Side-chain swaps in a minibinder against a PDZ domain

The surface covered by the binder has two adjoining parts: the exposed strand that lines the peptide-binding groove of a PDZ domain, and the outer face of the neighbouring helix with the loop that leads into it. The target is a PDZ domain-containing protein from a bony vertebrate, and the binder is a miniprotein of 86 residues. All structures described here, and every gain or loss in binding, come from computation and have not been checked by experiment.

The target sequence is VENGWVLVEALLQGGAPWGFTLQGGLEHGEPLIISKVEEGGKADSLERPLHVGDELVIINDVELSGFRQEAIALVKGSYKTLKITIRRYTCLHSCVS

The starting binder is PPPNEEPAGGGPMSPEDVVRQLEELVGLLEYMKARRIRPSRNIRKVVRMWINIGEDTLQRMIEAGASEEIKRRAREALRKLRELLQ

Co-folded model of the target and the binder:
């Protein structure tokens, strides 16, 4: 059982809408997190779907600074494909309380 | 929707959507300036990308005879972005 997190790379195709919602970011002193994944949307339909709680770290090979508006600007500037890398906690047994 | 939350993308961008995005980036850069946070290289690249998109969109709005209101918003946002990158 792992205590930690993994990086997951997702490649979304077909253009917006991508089917996820972002929350937080450095504007609010918080990590930038997926807060909603639309059922049946592109983010939900991946072989490895995005999950609520995933933290965005890279968009289209651009390492994020943590500001939500940076991430949104990168997403909105994407045409037919969007590549994102998220950090996901994999605590199965002994998460820090 | 709760504060502090935003859909990742809503589909094709109208000229109004482009102008709103420019205005959001102005807000980001102004927030950083007020906090004495220097924009990273990556943030500066994103802002420059949107300046190019915005200039192209403004030109198309001018050619299409768009309202003076939206054209003025676009010009103002672009001016602020250029200044804030200085």
């Amino acid at each position: 059982v792992e205590n930690g997190w993994v990086l997951v790379e997702a490649l979304l195709q077909g253009g917006a809408p991508w089917g996820f919602t972002l929350q937080g970011g450095l504007e609010h002193g918080e990590p930038l997190i997926i807060s909603k994944v639309e059922e049946g949307g592109k983010a939900d339909s991946l072989e490895r779907p995005l999950h609520v709680g995933d933290e965005l770290v890279i968009i289209n090979d651009v390492e994020l600074s943590g500001f939500r508006q940076e991430a949104i600007a990168l997403v909105k500037g994407s045409y037919k494909t969007l590549k994102i890398t998220i950090r996901r906690y994999t605590c199965l047994h002994s998460c820090v309380s | 929707p709760p504060p502090n939350e935003e859909p990742a993308g809503g589909g094709p961008m109208s000229p109004e959507d482009v102008v709103r995005q420019l205005e959001e980036l102005v807000g980001l850069l102004e927030y950083m300036k007020a906090r004495r946070i220097r924009p990273s290289r990556n943030i500066r690249k994103v802002v420059r990308m949107w300046i190019n998109i915005g200039e192209d969109t403004l030109q198309r709005m001018i050619e299409a005879g768009a309202s003076e209101e939206i054209k003025r918003r676009a010009r103002e946002a672009l001016r602020k972005l250029r200044e804030l990158l200085q």

Near its N-terminus, the binder runs along the target's strand, with Asn4, Glu6 and Ala8 forming backbone hydrogen bonds to target Gly24, Leu22 and Phe20, respectively. Two binder helices cover target Phe67 and the helix from Arg68 to Gly77. Each trial makes one swap in the reference, meaning the best design so far, and is compared with it.

The first trial is W50Q, in the binder's second helix, where Trp50 lies against target Ala73 and Lys76 and donates a hydrogen bond to the Ala73 backbone. The swap is predicted to impair binding severely, and the starting design remains the reference. The variant has no reliably modelled position on the target. Glutamine can also donate a hydrogen bond, but probably cannot replace the broad surface of the indole ring.

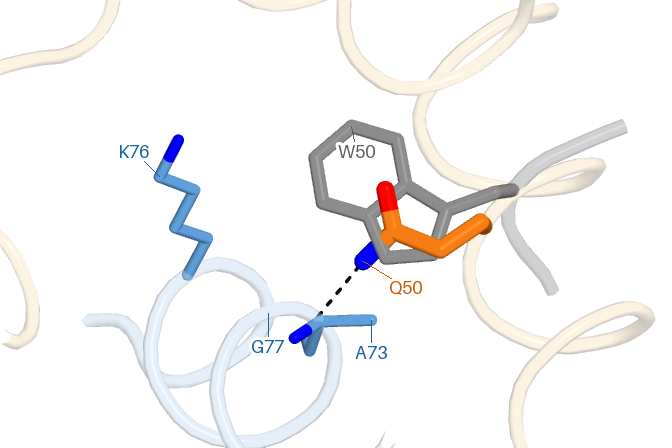
W50Q beside target Ala73, Lys76 and Gly77, with the old side chain in gray, the new one in orange and target residues in blue. Only one of the repeated predictions is pictured each time, with dashes for its possible hydrogen bonds; the text follows the consensus of the predictions, so the two can differ.

N42R changes an asparagine earlier in that helix, which touches target Val62 and hydrogen-bonds to the backbone of Glu63. It comes out far behind in the prediction. Again the binder cannot be placed with confidence. Although acidic target residues lie nearby, arginine may be too long for a site where a short amide reaches the backbone directly.

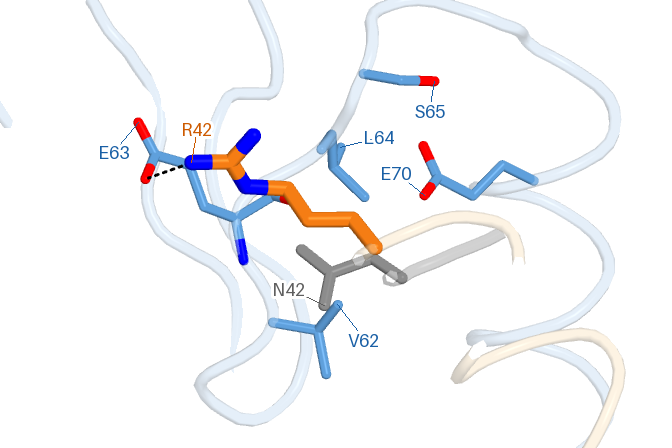
N42R with target Val62, Glu63, Ser65 and Glu70.

In the binder's first helix, Y31F removes the hydroxyl from a tyrosine resting on target Glu27 and Phe67. This is predicted to improve binding, and the variant becomes the reference. Phe31 keeps the contact with Phe67 but not with Glu27. Elsewhere, binder Glu6 gains a salt bridge to target Lys76, while binder Gln21 loses its hydrogen bond to that lysine and binder Ile43 loses contact with Phe67. A purely nonpolar ring may suit this aromatic patch, although the other shifts make the cause uncertain.

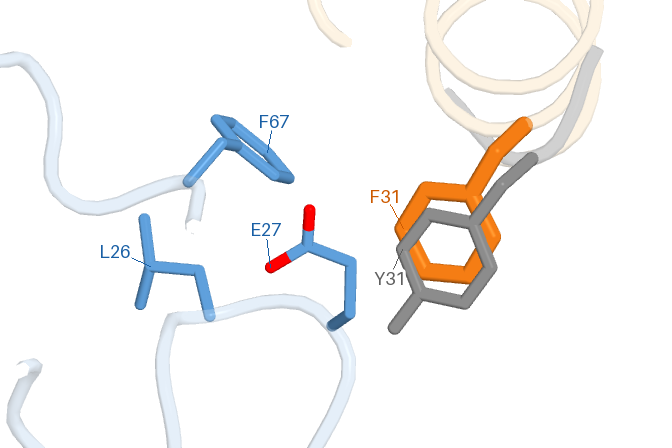
Y31F with target Leu26, Glu27 and Phe67.

V46A shortens a valine in the second helix that meets target Ala73 and Leu74. The prediction puts it far behind the reference. Ala46 reaches only Leu74, and binder Asn4 loses a hydrogen bond to target His28. New contacts from binder Ala8 to target Leu22 and binder Met49 to target Gly77 do not compensate. The smaller side chain probably leaves a gap over the hydrophobic part of the target helix.

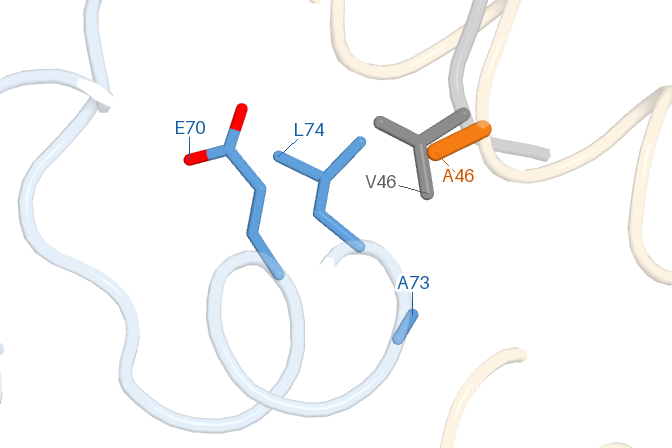
V46A with target Glu70, Ala73 and Leu74.

E24A replaces a first-helix glutamate that only grazes target Gln69. The variant comes out ahead in the prediction and takes over as the reference. Ala24 is just as marginal a contact, and the differences appear elsewhere. Binder Pro2 gains a backbone hydrogen bond to target His28, and Phe31 touches target Glu27, while binder Asn4 loses hydrogen bonds to target His28 and Glu30 and the Glu6 salt bridge to Lys76 disappears. These contacts offer no clear explanation for the gain.

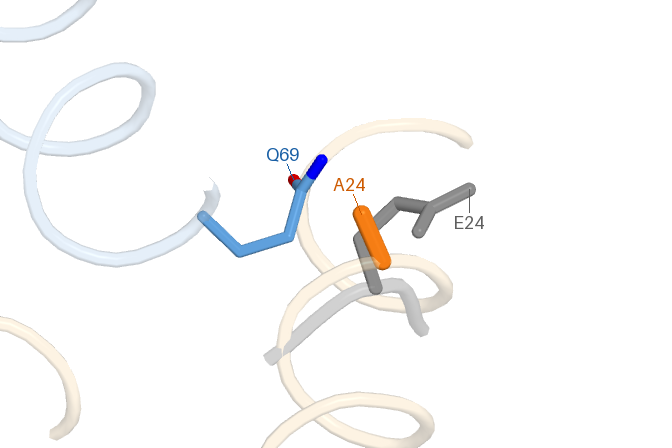
E24A with target Gln69.

V46L puts a longer side chain in place of the binder valine over target Ala73 and Leu74. Binding is predicted to improve, so Leu46 is carried forward alongside Phe31 and Ala24. Leucine keeps both contacts and also reaches target Glu70, and binder Asn4 recovers its hydrogen bond to target Glu30. Together with the alanine result, this suggests a space between the helices that valine only partly fills.

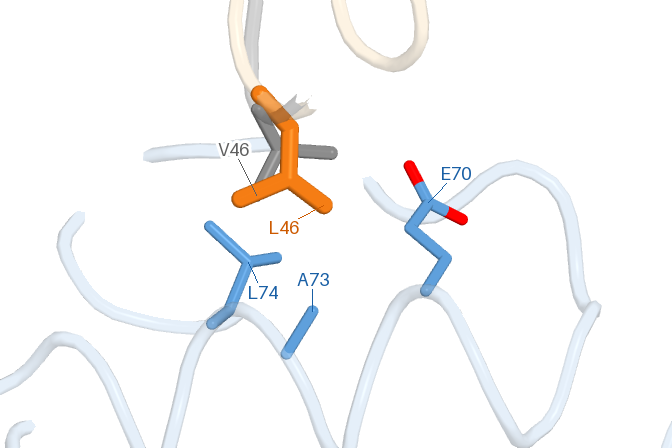
V46L with target Glu70, Ala73 and Leu74.

A8Y introduces a large ring just beyond the binder's strand, where Ala8 touches target Phe20 and pairs with its backbone. Predicted binding is essentially unchanged, and the reference stays. The binder nevertheless shifts. Tyr8 merely brushes target Ala16, and binder Asn4 loses its contacts with target Gly24, His28 and Glu30. That these losses cost so little suggests that the N-terminal segment can adopt more than one arrangement.

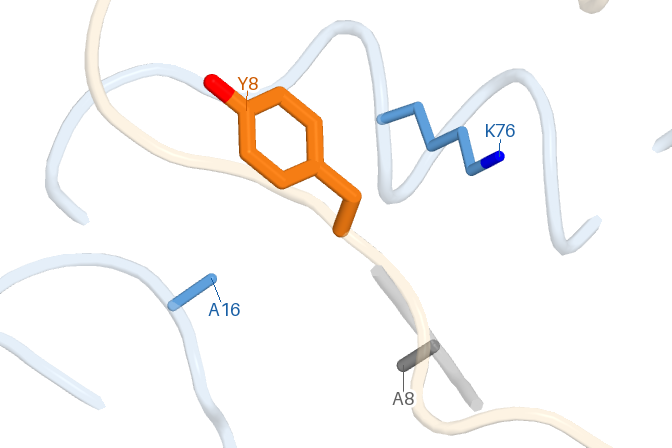
A8Y with target Ala16 and Lys76, the old binder laid onto the new pose.

W50L places an aliphatic residue where binder Trp50 bonds to the target's Ala73 backbone and leans on Lys76. A large loss of binding is predicted, and no dependable arrangement of the complex emerges. Hydrophobicity alone seems insufficient here, since leucine has neither the flat ring nor the hydrogen-bond donor.

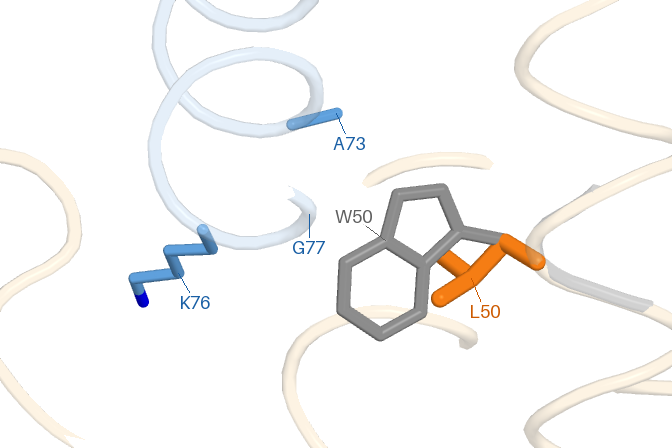
W50L with target Ala73, Lys76 and Gly77, the variant laid onto the earlier design's pose.

Q21N removes one methylene from a first-helix glutamine that now rests against target Ala73. This swap comes out behind in the prediction. Asn21 makes only glancing contact with target Ile72, Ala73 and Lys76, so the same amide on a shorter stem apparently fails to span the gap.

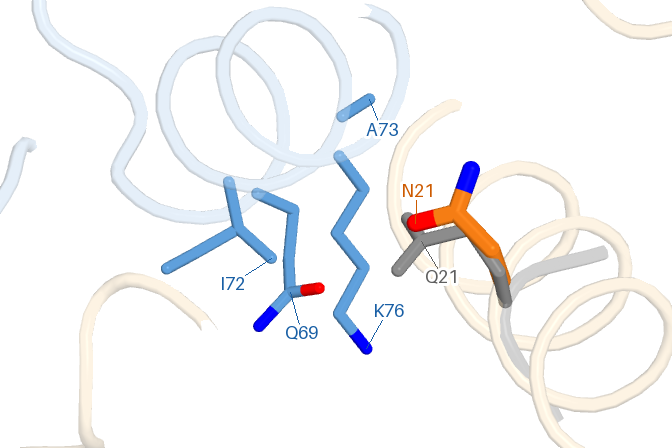
Q21N with target Gln69, Ile72, Ala73 and Lys76.

A24L enlarges the binder alanine that lies just within reach of target Gln69. It is predicted to impair binding. Leu24 does make firm contact with Gln69, showing that an added contact need not be a useful one. A bulky nonpolar group may be a poor neighbour for this polar side chain.

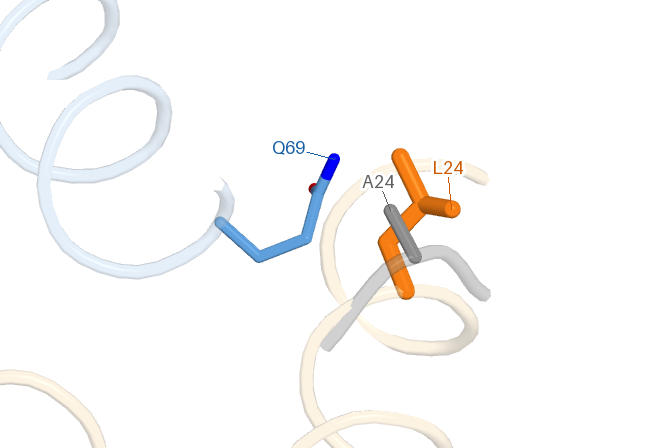
A24L with target Gln69.

L46I exchanges the binder leucine spanning target Glu70, Ala73 and Leu74 for its isomer. In the prediction, the variant falls behind the reference. Ile46 keeps Glu70 and Leu74 but misses Ala73, as binder Gln21 now also does, while binder Trp50 picks up target Gly77. Shape therefore appears to matter as well as volume: isoleucine, like valine, branches close to the backbone and probably fills this space less well.

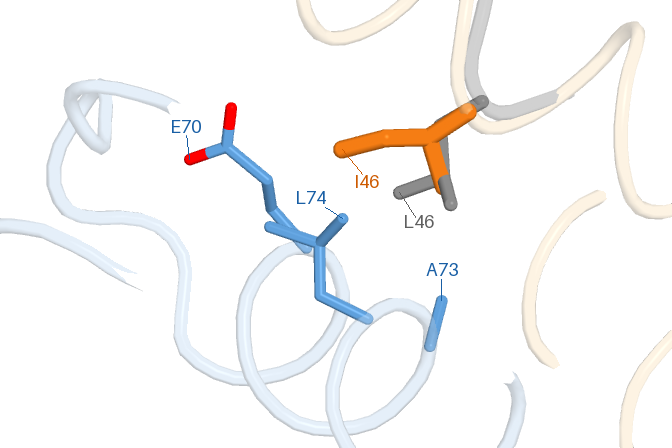
L46I with target Glu70, Ala73 and Leu74.

P7K alters a proline in the binder's strand that sits loosely beside target Phe20, Thr21 and Ile72. The prediction shows no appreciable change, and proline is retained. Lys7 has the same faint contacts and approaches target Glu38 without forming a salt bridge, which is consistent with a side chain that contributes little to the interface.

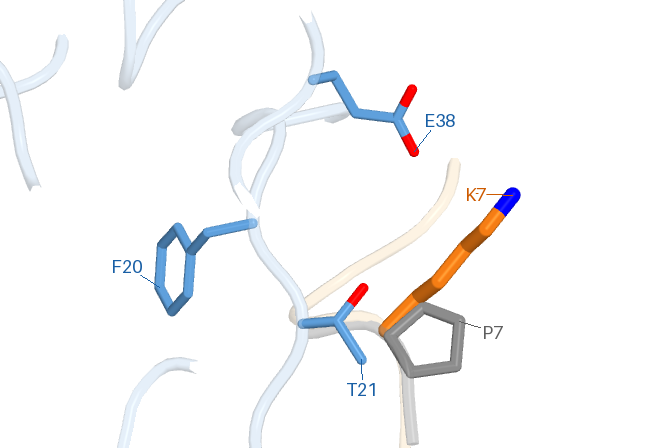
P7K with target Phe20, Thr21 and Glu38.

A24G strips the methyl group from the binder alanine at the fringe of target Gln69. Binding is predicted to be impaired. Gly24 remains only weakly in touch with Gln69, and binder Leu28 gains a contact with target Glu70. The interface does not account for the loss, which might instead reflect the flexibility glycine brings to a helix.

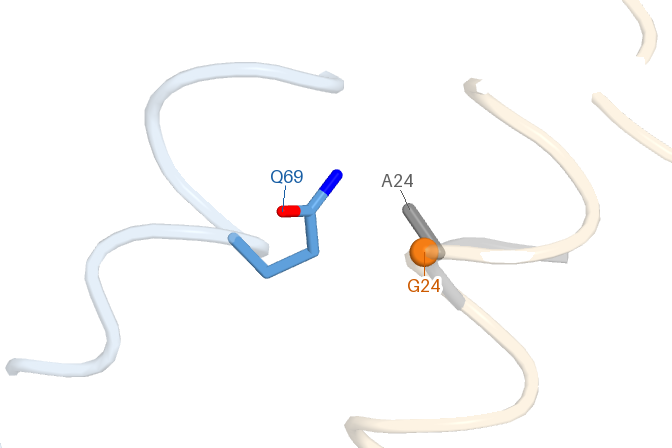
A24G with target Gln69.

A8G makes the same truncation at binder Ala8, whose backbone and side chain both meet target Phe20. It comes out level in the prediction and is not adopted. Gly8 forms a backbone hydrogen bond to target Trp18 instead. Binder Asn4 trades target Gly24, His28 and Glu30 for Ser35, and binder Glu5 now pairs with target Leu22 and touches Ile72. The strand seems to slide along the groove into a comparable alternative pairing.

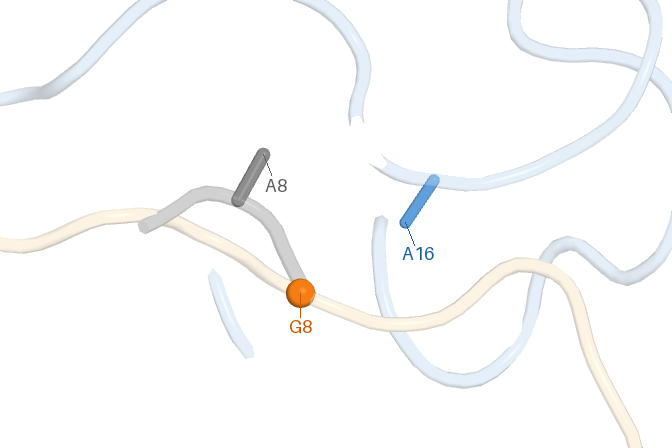
A8G with target Ala16, the old binder laid onto the new pose.

A24D puts a short acidic side chain in place of the binder alanine skirting target Gln69. Predicted binding stays about the same, so alanine is kept. Asp24 likewise only grazes Gln69. Its tolerance argues against negative charge as the drawback of the original glutamate. A short side chain may simply fit best, though the contacts do not establish why.

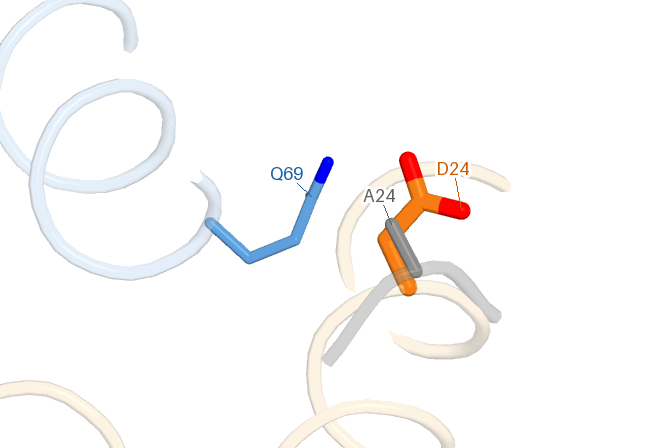
A24D with target Gln69.

M32E introduces a charge in the first helix, where binder Met32 lies on target Phe67. The swap is predicted to impair binding greatly, and the modelled complex becomes too uncertain to interpret. A carboxylate against a phenyl ring would probably give up hydration without finding a polar partner.

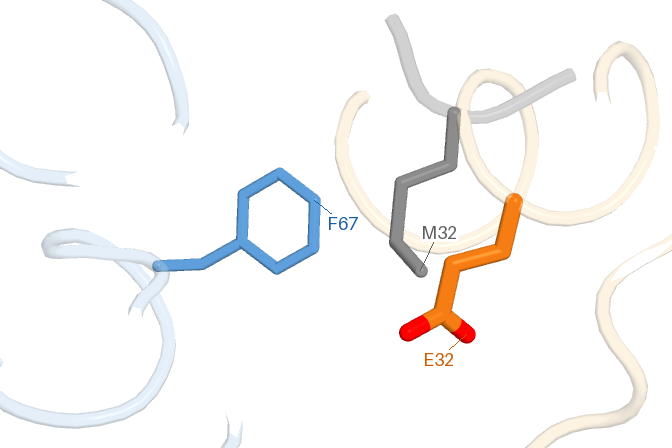
M32E with target Phe67.

M32A instead cuts the same methionine on target Phe67 back to a methyl group. This variant comes out behind in the prediction, though by less than the glutamate. Ala32 has no consistent contact with the target, and binder Leu28 gains one with target Glu70. Uncovering Phe67 thus seems costly, and placing a charge against it more so.

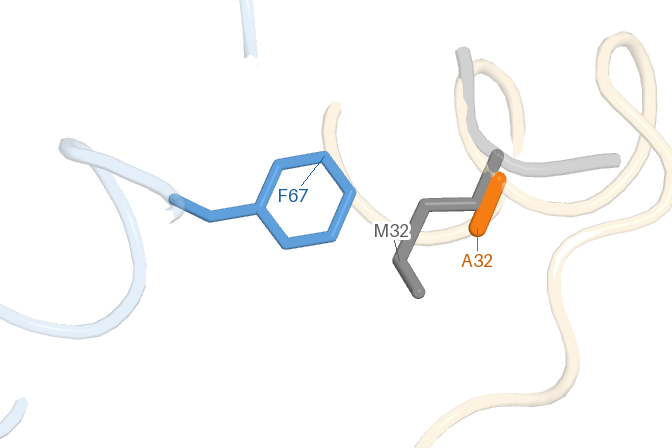
M32A with target Phe67.

I43F replaces a second-helix isoleucine that in the current reference touches target Phe67 and Glu70. The prediction places it far behind. Phe43 retains Glu70 but loses Phe67, so the two rings do not stack. The larger, rigid side chain probably cannot fit where the compact isoleucine does.

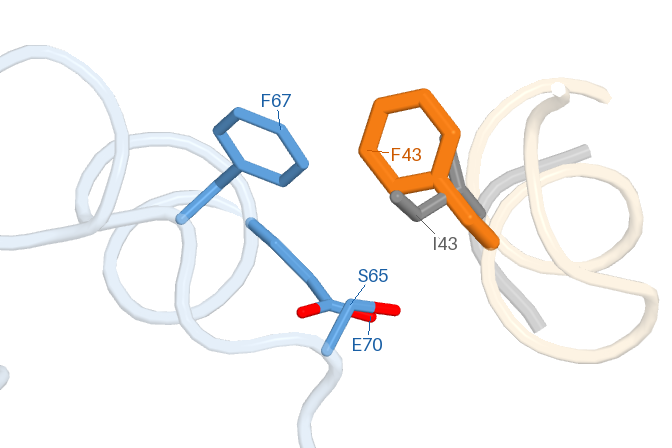
I43F with target Ser65, Phe67 and Glu70.

W50F substitutes a smaller aromatic ring for the binder tryptophan that touches target Lys76 and bonds to the Ala73 backbone. It is predicted to impair binding sharply. Phe50 lies against both residues but cannot form the hydrogen bond, and binder Leu25 loses contact with Ala73. With glutamine and leucine also far behind, the site appears to need the indole's combination of a large flat surface and a well-placed donor.

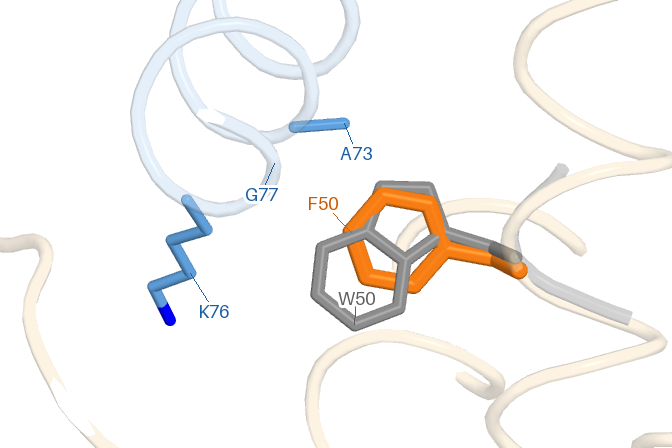
W50F with target Ala73, Lys76 and Gly77.

The best design overall is E24A+Y31F+V46L, which comes out far ahead of the starting binder in the prediction and has a confidently modelled interface.

Its sequence is PPPNEEPAGGGPMSPEDVVRQLEALVGLLEFMKARRIRPSRNIRKLVRMWINIGEDTLQRMIEAGASEEIKRRAREALRKLRELLQ

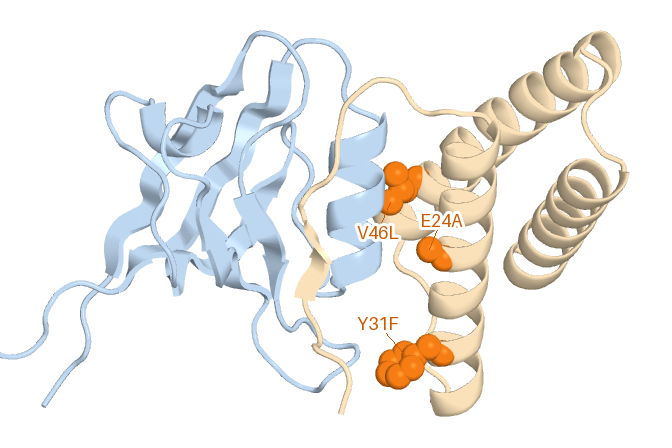
The final complex, with the target in pale blue, the binder in pale orange and the side chains that differ from the start as orange spheres.

The predictions favor a binder that closely covers two patches of this target. On the helix face around Ala73, Leu74 and Lys76, they favor tryptophan at binder position 50 to reach the backbone carbonyl, leucine at 46 rather than a smaller or beta-branched residue, and the reach of glutamine at 21. Around target Phe67, they favor nonpolar side chains of matching shape: phenylalanine at binder position 31, methionine at 32 and isoleucine at 43. Beside the target's Glu63 backbone, the short amide of binder Asn42 is preferred to arginine.

Binder position 24 does best in the predictions with alanine or aspartate, and less well with glycine, leucine or glutamate. The binder's strand pairs with the groove, yet positions 7 and 8 tolerate the swaps tried without gaining from them. The changes most strongly disfavored are replacing Trp50, shrinking position 46 to alanine, putting a negative charge against target Phe67, and introducing arginine at binder position 42 or phenylalanine at 43.